Researcher: The target is a VRR-NUC domain-containing protein, possibly just one domain of it: MEPLLYKKLLRACPKPKFHWQRHEDKLASGIADCSYASQKVCGWVELKTYDSWPRKAEDPMNFSDLQPEQRNWLVARGRACGRVYLLLQVKDDWLLLHWTSVRLLGSLTKRQLFIHARLSGKGPIDKVMADVLVEEA

The starting nanobody, numbered sequentially, is: QVQLQESGGGLVQAGGSLRLSCAASAATISTYNVGWYRQAPGKERAAAAAADILGYTTAADSVKGRFTISRDNAKNTVYLQMNSLKPEDTAVYYCAAKYVGRVSRMYWGQGTQVTVSS

Co-folded model of the target and the binder:
Amino acid sequence: MEPLLYKKLLRACPKPKFHWQRHEDKLASGIADCSYASQKVCGWVELKTYDSWPRKAEDPMNFSDLQPEQRNWLVARGRACGRVYLLLQVKDDWLLLHWTSVRLLGSLTKRQLFIHARLSGKGPIDKVMADVLVEEA
Amino acid sequence: QVQLQESGGGLVQAGGSLRLSCAASAATISTYNVGWYRQAPGKERAAAAAADILGYTTAADSVKGRFTISRDNAKNTVYLQMNSLKPEDTAVYYCAAKYVGRVSRMYWGQGTQVTVSS
């Protein structure tokens, strides 16, 4: 359940400059939760929220509800169009992970996730998210 | 916002060594996590090596033991020492930096070509 994270994302990347669509009626297994268009580019964002980081810093973060078909879809779509991300929220932390990191998820610690993230922060999602989603492939 | 410029790329024989440099400007690199990414022809840009501000380093399995990331805060420069180079290391290498703060965005250099020949 990710309605709060989606709302935070839209607050940072507001309509009408961004055109957002949720993908709730899915026939295809693994499709990302939402897609966007802005400034003549398009992209996709998978949303994941967890309550806590692993207790031990050396323990990898477990992505228990990131199913194999979701992982495969993100990689395949990312290879084809480039602007595919996973937006991770853990408590007050948020991290924008590029699709090229998806195969590593489950083997990365909190520290490693912050190293790999294209954008990260604490609290409200910063408005720079709008720039990052448009500028990078 | 930090600006990054890579240098030191070129043609090198397999088994050889090369040191890439990344000069940073408009900001002091000491408060940035830094990294080197590479993109081989027809492939995606992927992490090769990275270092955080406390000295923790990580490297991709394919380059572990051969590539070493370092930084010189006094010169505001990041380095990648590449040893025992292989033809599969041929790629454009990009320097990356991410400010360690409340909001951390990754910034990229323009890239430098490394070509490893037999």

Modeller: All structures and outcomes here are computed, and none has been checked by experiment.

Researcher: What happens with N to Q at position 33 in CDR1 and R to Y at position 102 in CDR3?

Modeller: The design scores far below the starting sequence and cannot be placed reliably. N33 only grazes target I115, whereas R102 hydrogen-bonds to target K122's backbone. Either mutation could be responsible.

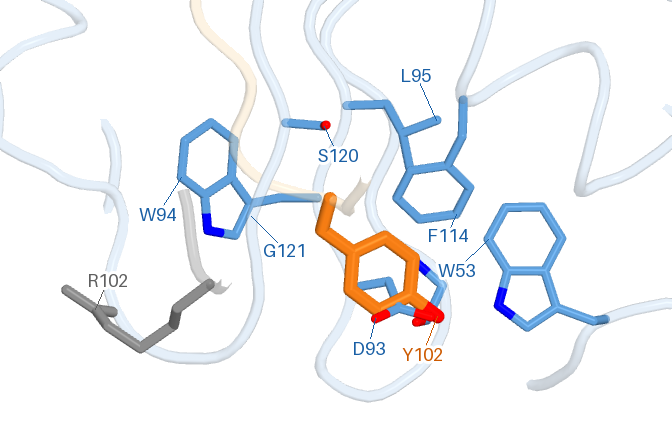
R to Y at position 102, overlaid on the parent's pose near target W94 and S120, with the old side chain gray, the new orange and the target blue. Here and below, any dashes link polar atoms that lie close in one sampled model; some don't hold up in repeat predictions, and the text doesn't count them.

Researcher: And L to E at position 54 in CDR2, with S to Y at position 104 in CDR3?

Modeller: It ranks worse, and its docking is uncertain. L54 lies lightly against target R111, while S104 pairs backbones with target strand residue S120. A bulky ring might disturb that pairing.

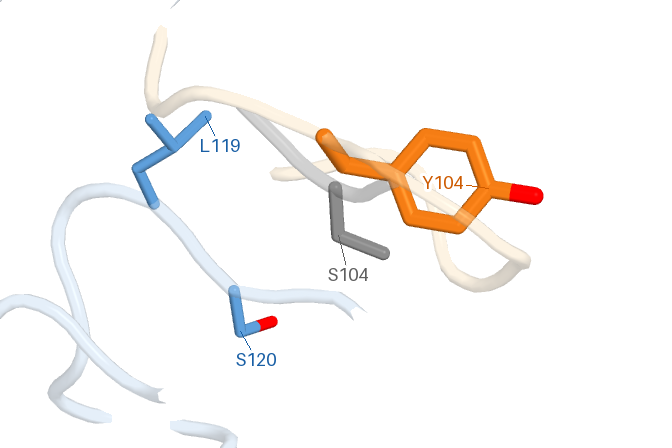
S to Y at position 104, beside target L119 and S120.

Researcher: What about L to Q at position 54 and R to E at position 105 in CDR3?

Modeller: The modelled interface deteriorates sharply, leaving no dependable pose. The parent's R105 rests on target L119, V128 and V132 and forms a salt bridge with E135. Reversing its charge probably introduces repulsion.

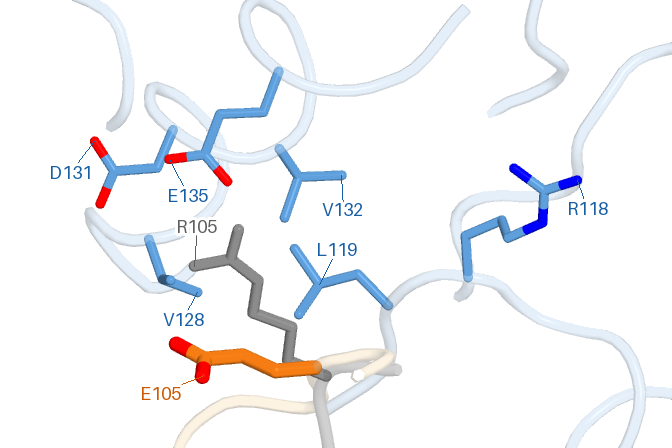
R to E at position 105, overlaid on the parent's pose near target L119, V132 and E135.

Researcher: Next, T to N at position 28 in CDR1 and I to T at position 53 in CDR2?

Modeller: This design ranks better and becomes the parent sequence. Neither position touches the target consistently, before or after, and R102 loses a hydrogen bond to target K122 while keeping its backbone pairing. The contacts don't explain the gain.

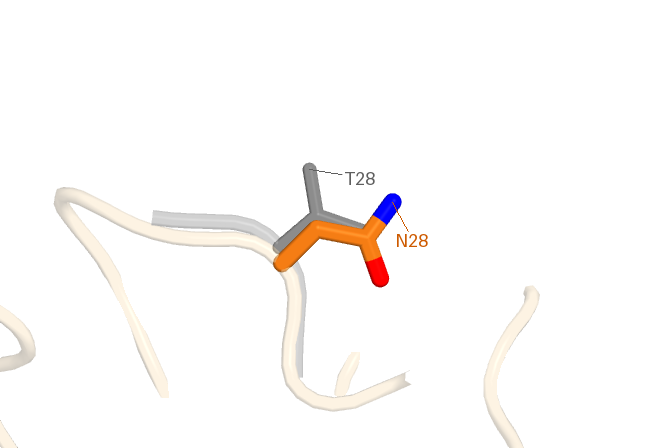
T to N at position 28, with no target residue close enough to draw.

Researcher: Within CDR3, Y to G at position 99 and R to P at position 102?

Modeller: The pair is predicted to be harmful, although P102 keeps the backbone bond to target K122 and S104 gains a hydrogen bond to target S120. Position 99 has no lasting contact either way, but glycine may loosen the loop.

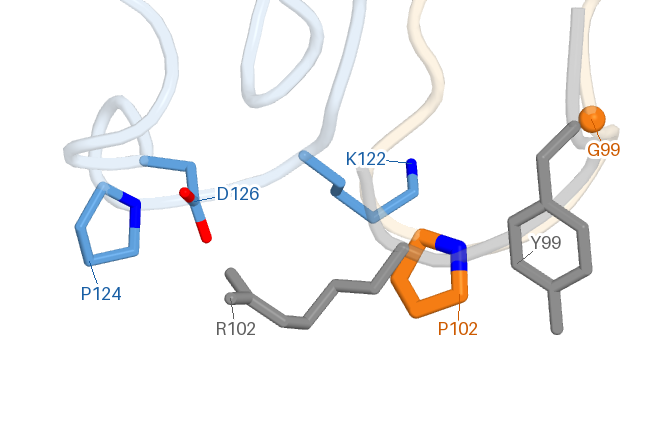
R to P at position 102 and Y to G at position 99, with target K122, P124 and D126.

Researcher: In CDR2, Y to A at position 56 and T to Q at position 58?

Modeller: That scores far below the parent sequence, with no trustworthy placement. Y56 covers the target helix at R111, Q112 and I115 and hydrogen-bonds to Q112, while T58 only skims it. Losing the ring is the likelier cause.

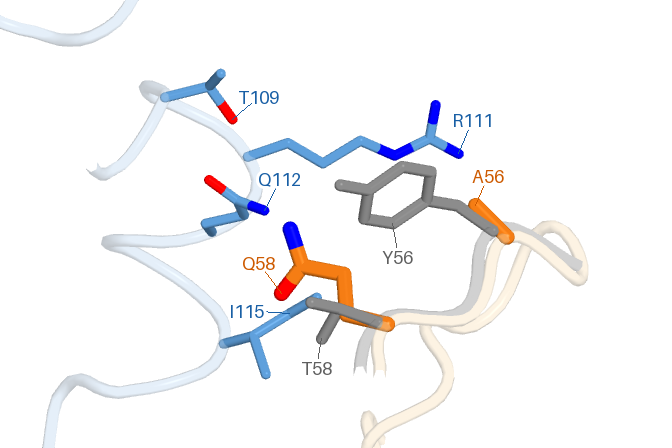
Y to A at position 56 and T to Q at position 58, overlaid on the parent's pose by target R111, Q112 and I115.

Researcher: How about L to D at position 54 with R to P at position 102?

Modeller: The modelled interface improves greatly, making this the parent sequence. D54 turns a glancing contact into a salt bridge with target R111, and P102 preserves the backbone bond to K122. Binder Y37 and T58 gain hydrogen bonds to target H116 and Q112 respectively, and D52 settles against I115, though R105 leaves V128. The new charge pair is a plausible reason, but neither mutation appears alone.

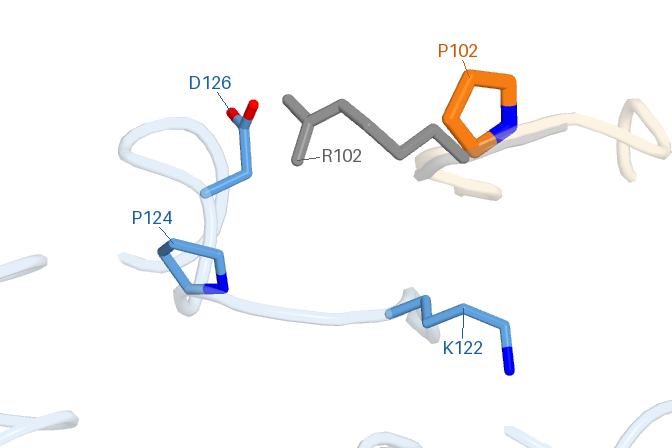
R to P at position 102, near target K122, P124 and D126.

Researcher: Then S to H at position 104 and M to S at position 106 in CDR3?

Modeller: It ranks far worse, and the pose becomes unreliable. The parent's S104 and M106 pair with the target backbone at S120 and R118, and M106 also lies against H116 and R118. Serine probably gives up that packing, while histidine may crowd the strand.

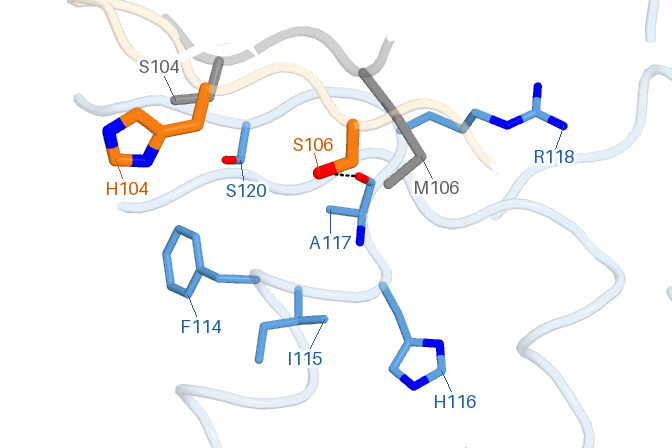
M to S at position 106 and S to H at position 104, by target H116, R118 and S120.

Researcher: What of Y to R at position 56 and K to E at position 98 in CDR3?

Modeller: They are predicted to be very harmful, with no convincing docking. Arginine puts positive charge near target R111 where the ring sat. K98 hydrogen-bonds to target S120 and the backbone of F114 and A117, and glutamate cannot donate such bonds.

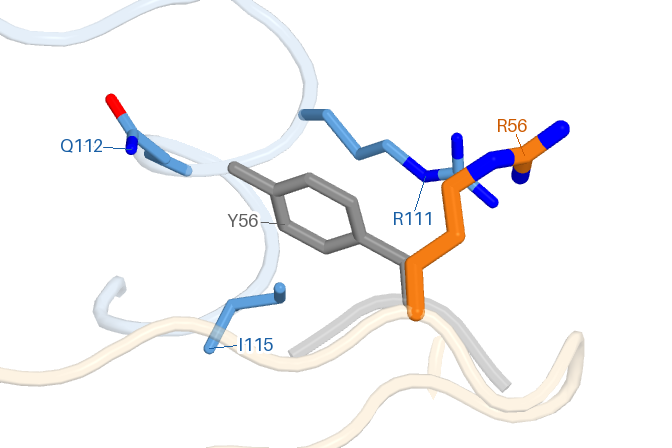
Y to R at position 56, overlaid on the parent's pose beside target R111, Q112 and I115.

Researcher: And D to W at position 54 with M to Y at position 106?

Modeller: The design falls far below the parent sequence and has no settled position. Tryptophan cannot form D54's salt bridge with target R111, and tyrosine may fit against target H116 and R118 less easily than flexible methionine.

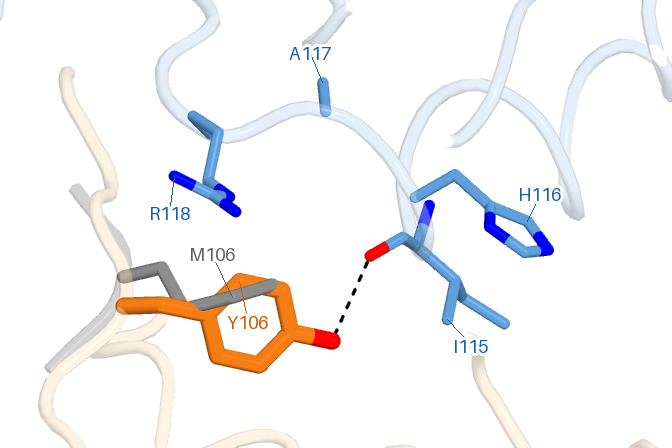
M to Y at position 106, beside target H116, A117 and R118.

Researcher: What about N to Q at position 33 with A to P at position 50 in CDR2?

Modeller: The modelled interface deteriorates. Both positions still brush target I115, but position 50 no longer reaches H116. Binder K98 gains packing on I115 as D52 loses it, and Y37 and Y56 lose their hydrogen bonds to target H116 and Q112, suggesting a shift against the helix.

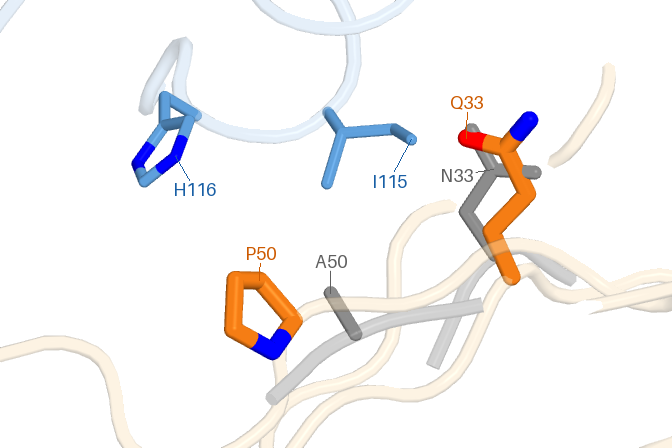
A to P at position 50 and N to Q at position 33, by target I115 and H116.

Researcher: Next, P to T at position 102 and R to I at position 105?

Modeller: This ranks far worse. T102 retains the backbone bond to target K122, and I105 still sits on target L119 and V132, but the salt bridges to E135 and E136 vanish. Hydrophobic contact alone seems insufficient there.

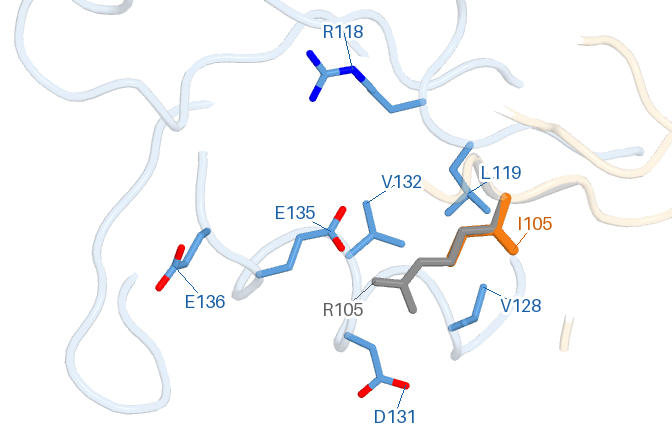
R to I at position 105, near target L119, V132, E135 and E136.

Researcher: And R to A at position 105 with M to Y at position 106?

Modeller: The prediction is that they are strongly harmful, and the placement is doubtful. Alanine lacks the reach for target L119 and V132 and the charge for E135 and E136. Tyrosine again replaces methionine beside target R118, so the effects cannot be separated.

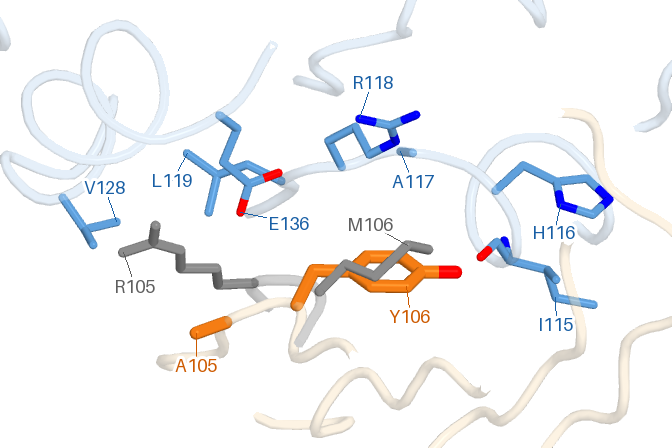
M to Y at position 106 and R to A at position 105, overlaid on the parent's pose near target R118, L119 and E136.

Researcher: How about D to G at position 54 and V to T at position 103 in CDR3?

Modeller: It scores far below the parent sequence. T103 keeps valine's contact with target D126 and adds a hydrogen bond, but G54 hardly reaches target R111. Losing that salt bridge may outweigh the new bond.

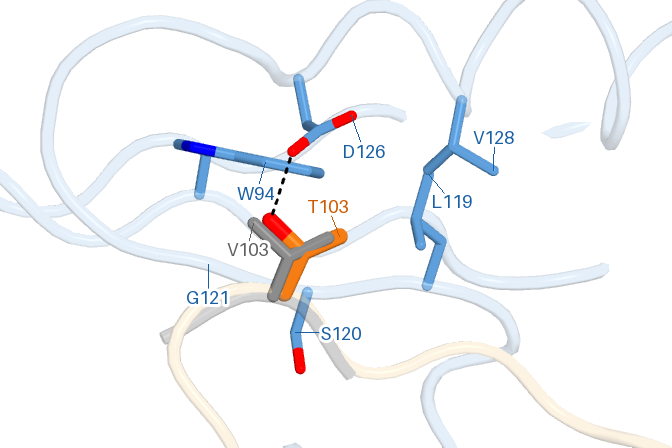
V to T at position 103, near target W94, D126 and V128.

Researcher: What about Y to F at position 56 and T to I at position 58?

Modeller: The design ranks worse. F56 keeps the ring contacts and I58 lies against target Q112, I115 and H116, but neither can hydrogen-bond to Q112. Binder Y37 and M106 also lose their contacts with H116, while K98 gains a bond to I115's backbone and R105 regains V128. This patch appears to prefer hydroxyls to extra hydrophobic surface.

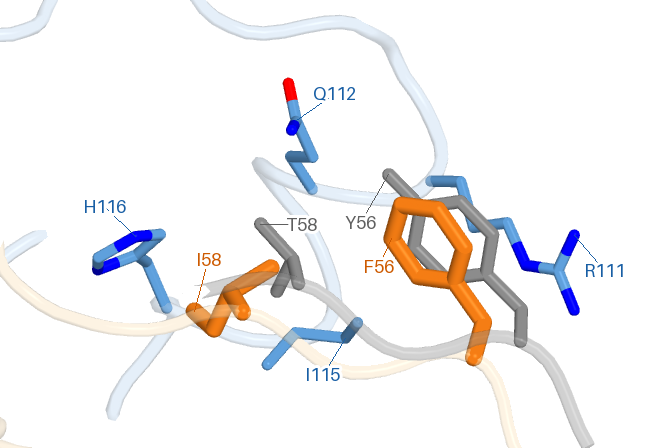
Y to F at position 56 and T to I at position 58, by target R111, Q112, I115 and H116.

Researcher: And D to S at position 52 in CDR2 with P to A at position 102?

Modeller: They are predicted to be harmless, ranking about level, so the parent sequence stays. Yet S52 gives up the salt bridge to target R111 and close packing on I115, A102 loses the backbone bond to K122, and Y56 packs less on Q112. Perhaps D54 suffices for R111, but the contacts don't explain this tolerance.

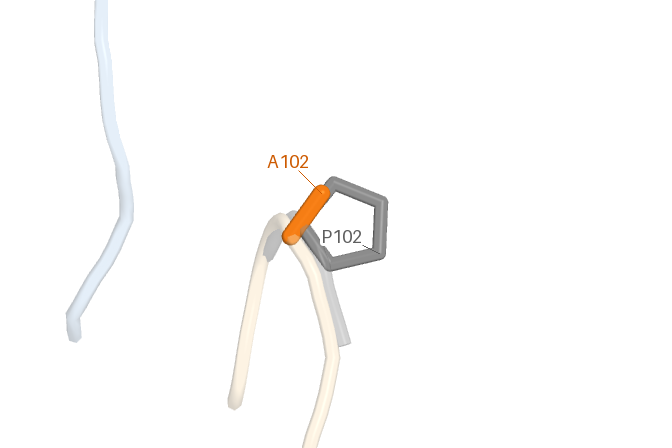
P to A at position 102, with no target residue close enough to draw.

Researcher: What about V to I at position 103 and M to F at position 106?

Modeller: The modelled interface deteriorates greatly. I103 adds target W94 to its D126 contact, and F106 adds A117 while keeping H116, R118 and the backbone pairing. Nothing in these contacts accounts for the drop, though the extra bulk might strain the fit.

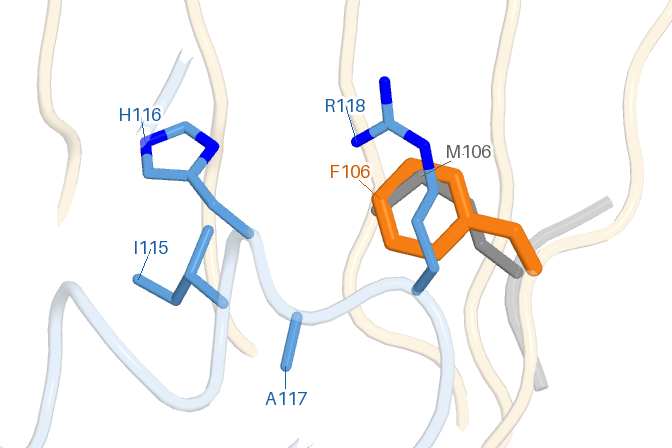
M to F at position 106, beside target H116, A117 and R118.

Researcher: Which design is best overall, and what does this target want?

Modeller: The best carries T to N at position 28, I to T at position 53, L to D at position 54 and R to P at position 102. It ranks far better than the start, with a confidently predicted interface: QVQLQESGGGLVQAGGSLRLSCAASAANISTYNVGWYRQAPGKERAAAAAADTDGYTTAADSVKGRFTISRDNAKNTVYLQMNSLKPEDTAVYYCAAKYVGPVSRMYWGQGTQVTVSS

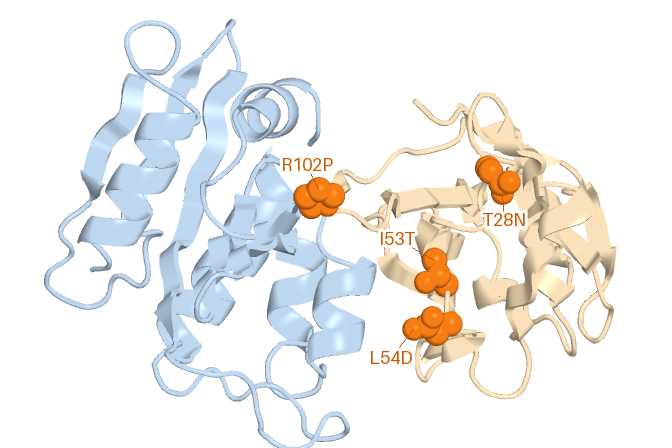
The final complex, with the target pale blue, the binder pale orange and side chains that differ from the start as orange spheres.

Modeller: Because mutations come in pairs, individual preferences are inferences. Against the target helix, the predictions favor aspartate at binder position 54 for R111, with D52 apparently more dispensable. They also favor hydroxyl-bearing Y56 and T58 for Q112, and the donor K98 for the backbone of F114 and A117.

Along the target strand from R118 to K122, they favor CDR3 backbone pairing, with small S104 and flexible M106. R105 supplies both a long chain for target L119 and V132 and a positive charge for E135 and E136. Framework residues Y37, E44 and W108 add contacts but are never varied.

The predictions argue against removing the charges at 54, 98 or 105, stripping the hydroxyls at 56 and 58, or putting rings at 104 or 106.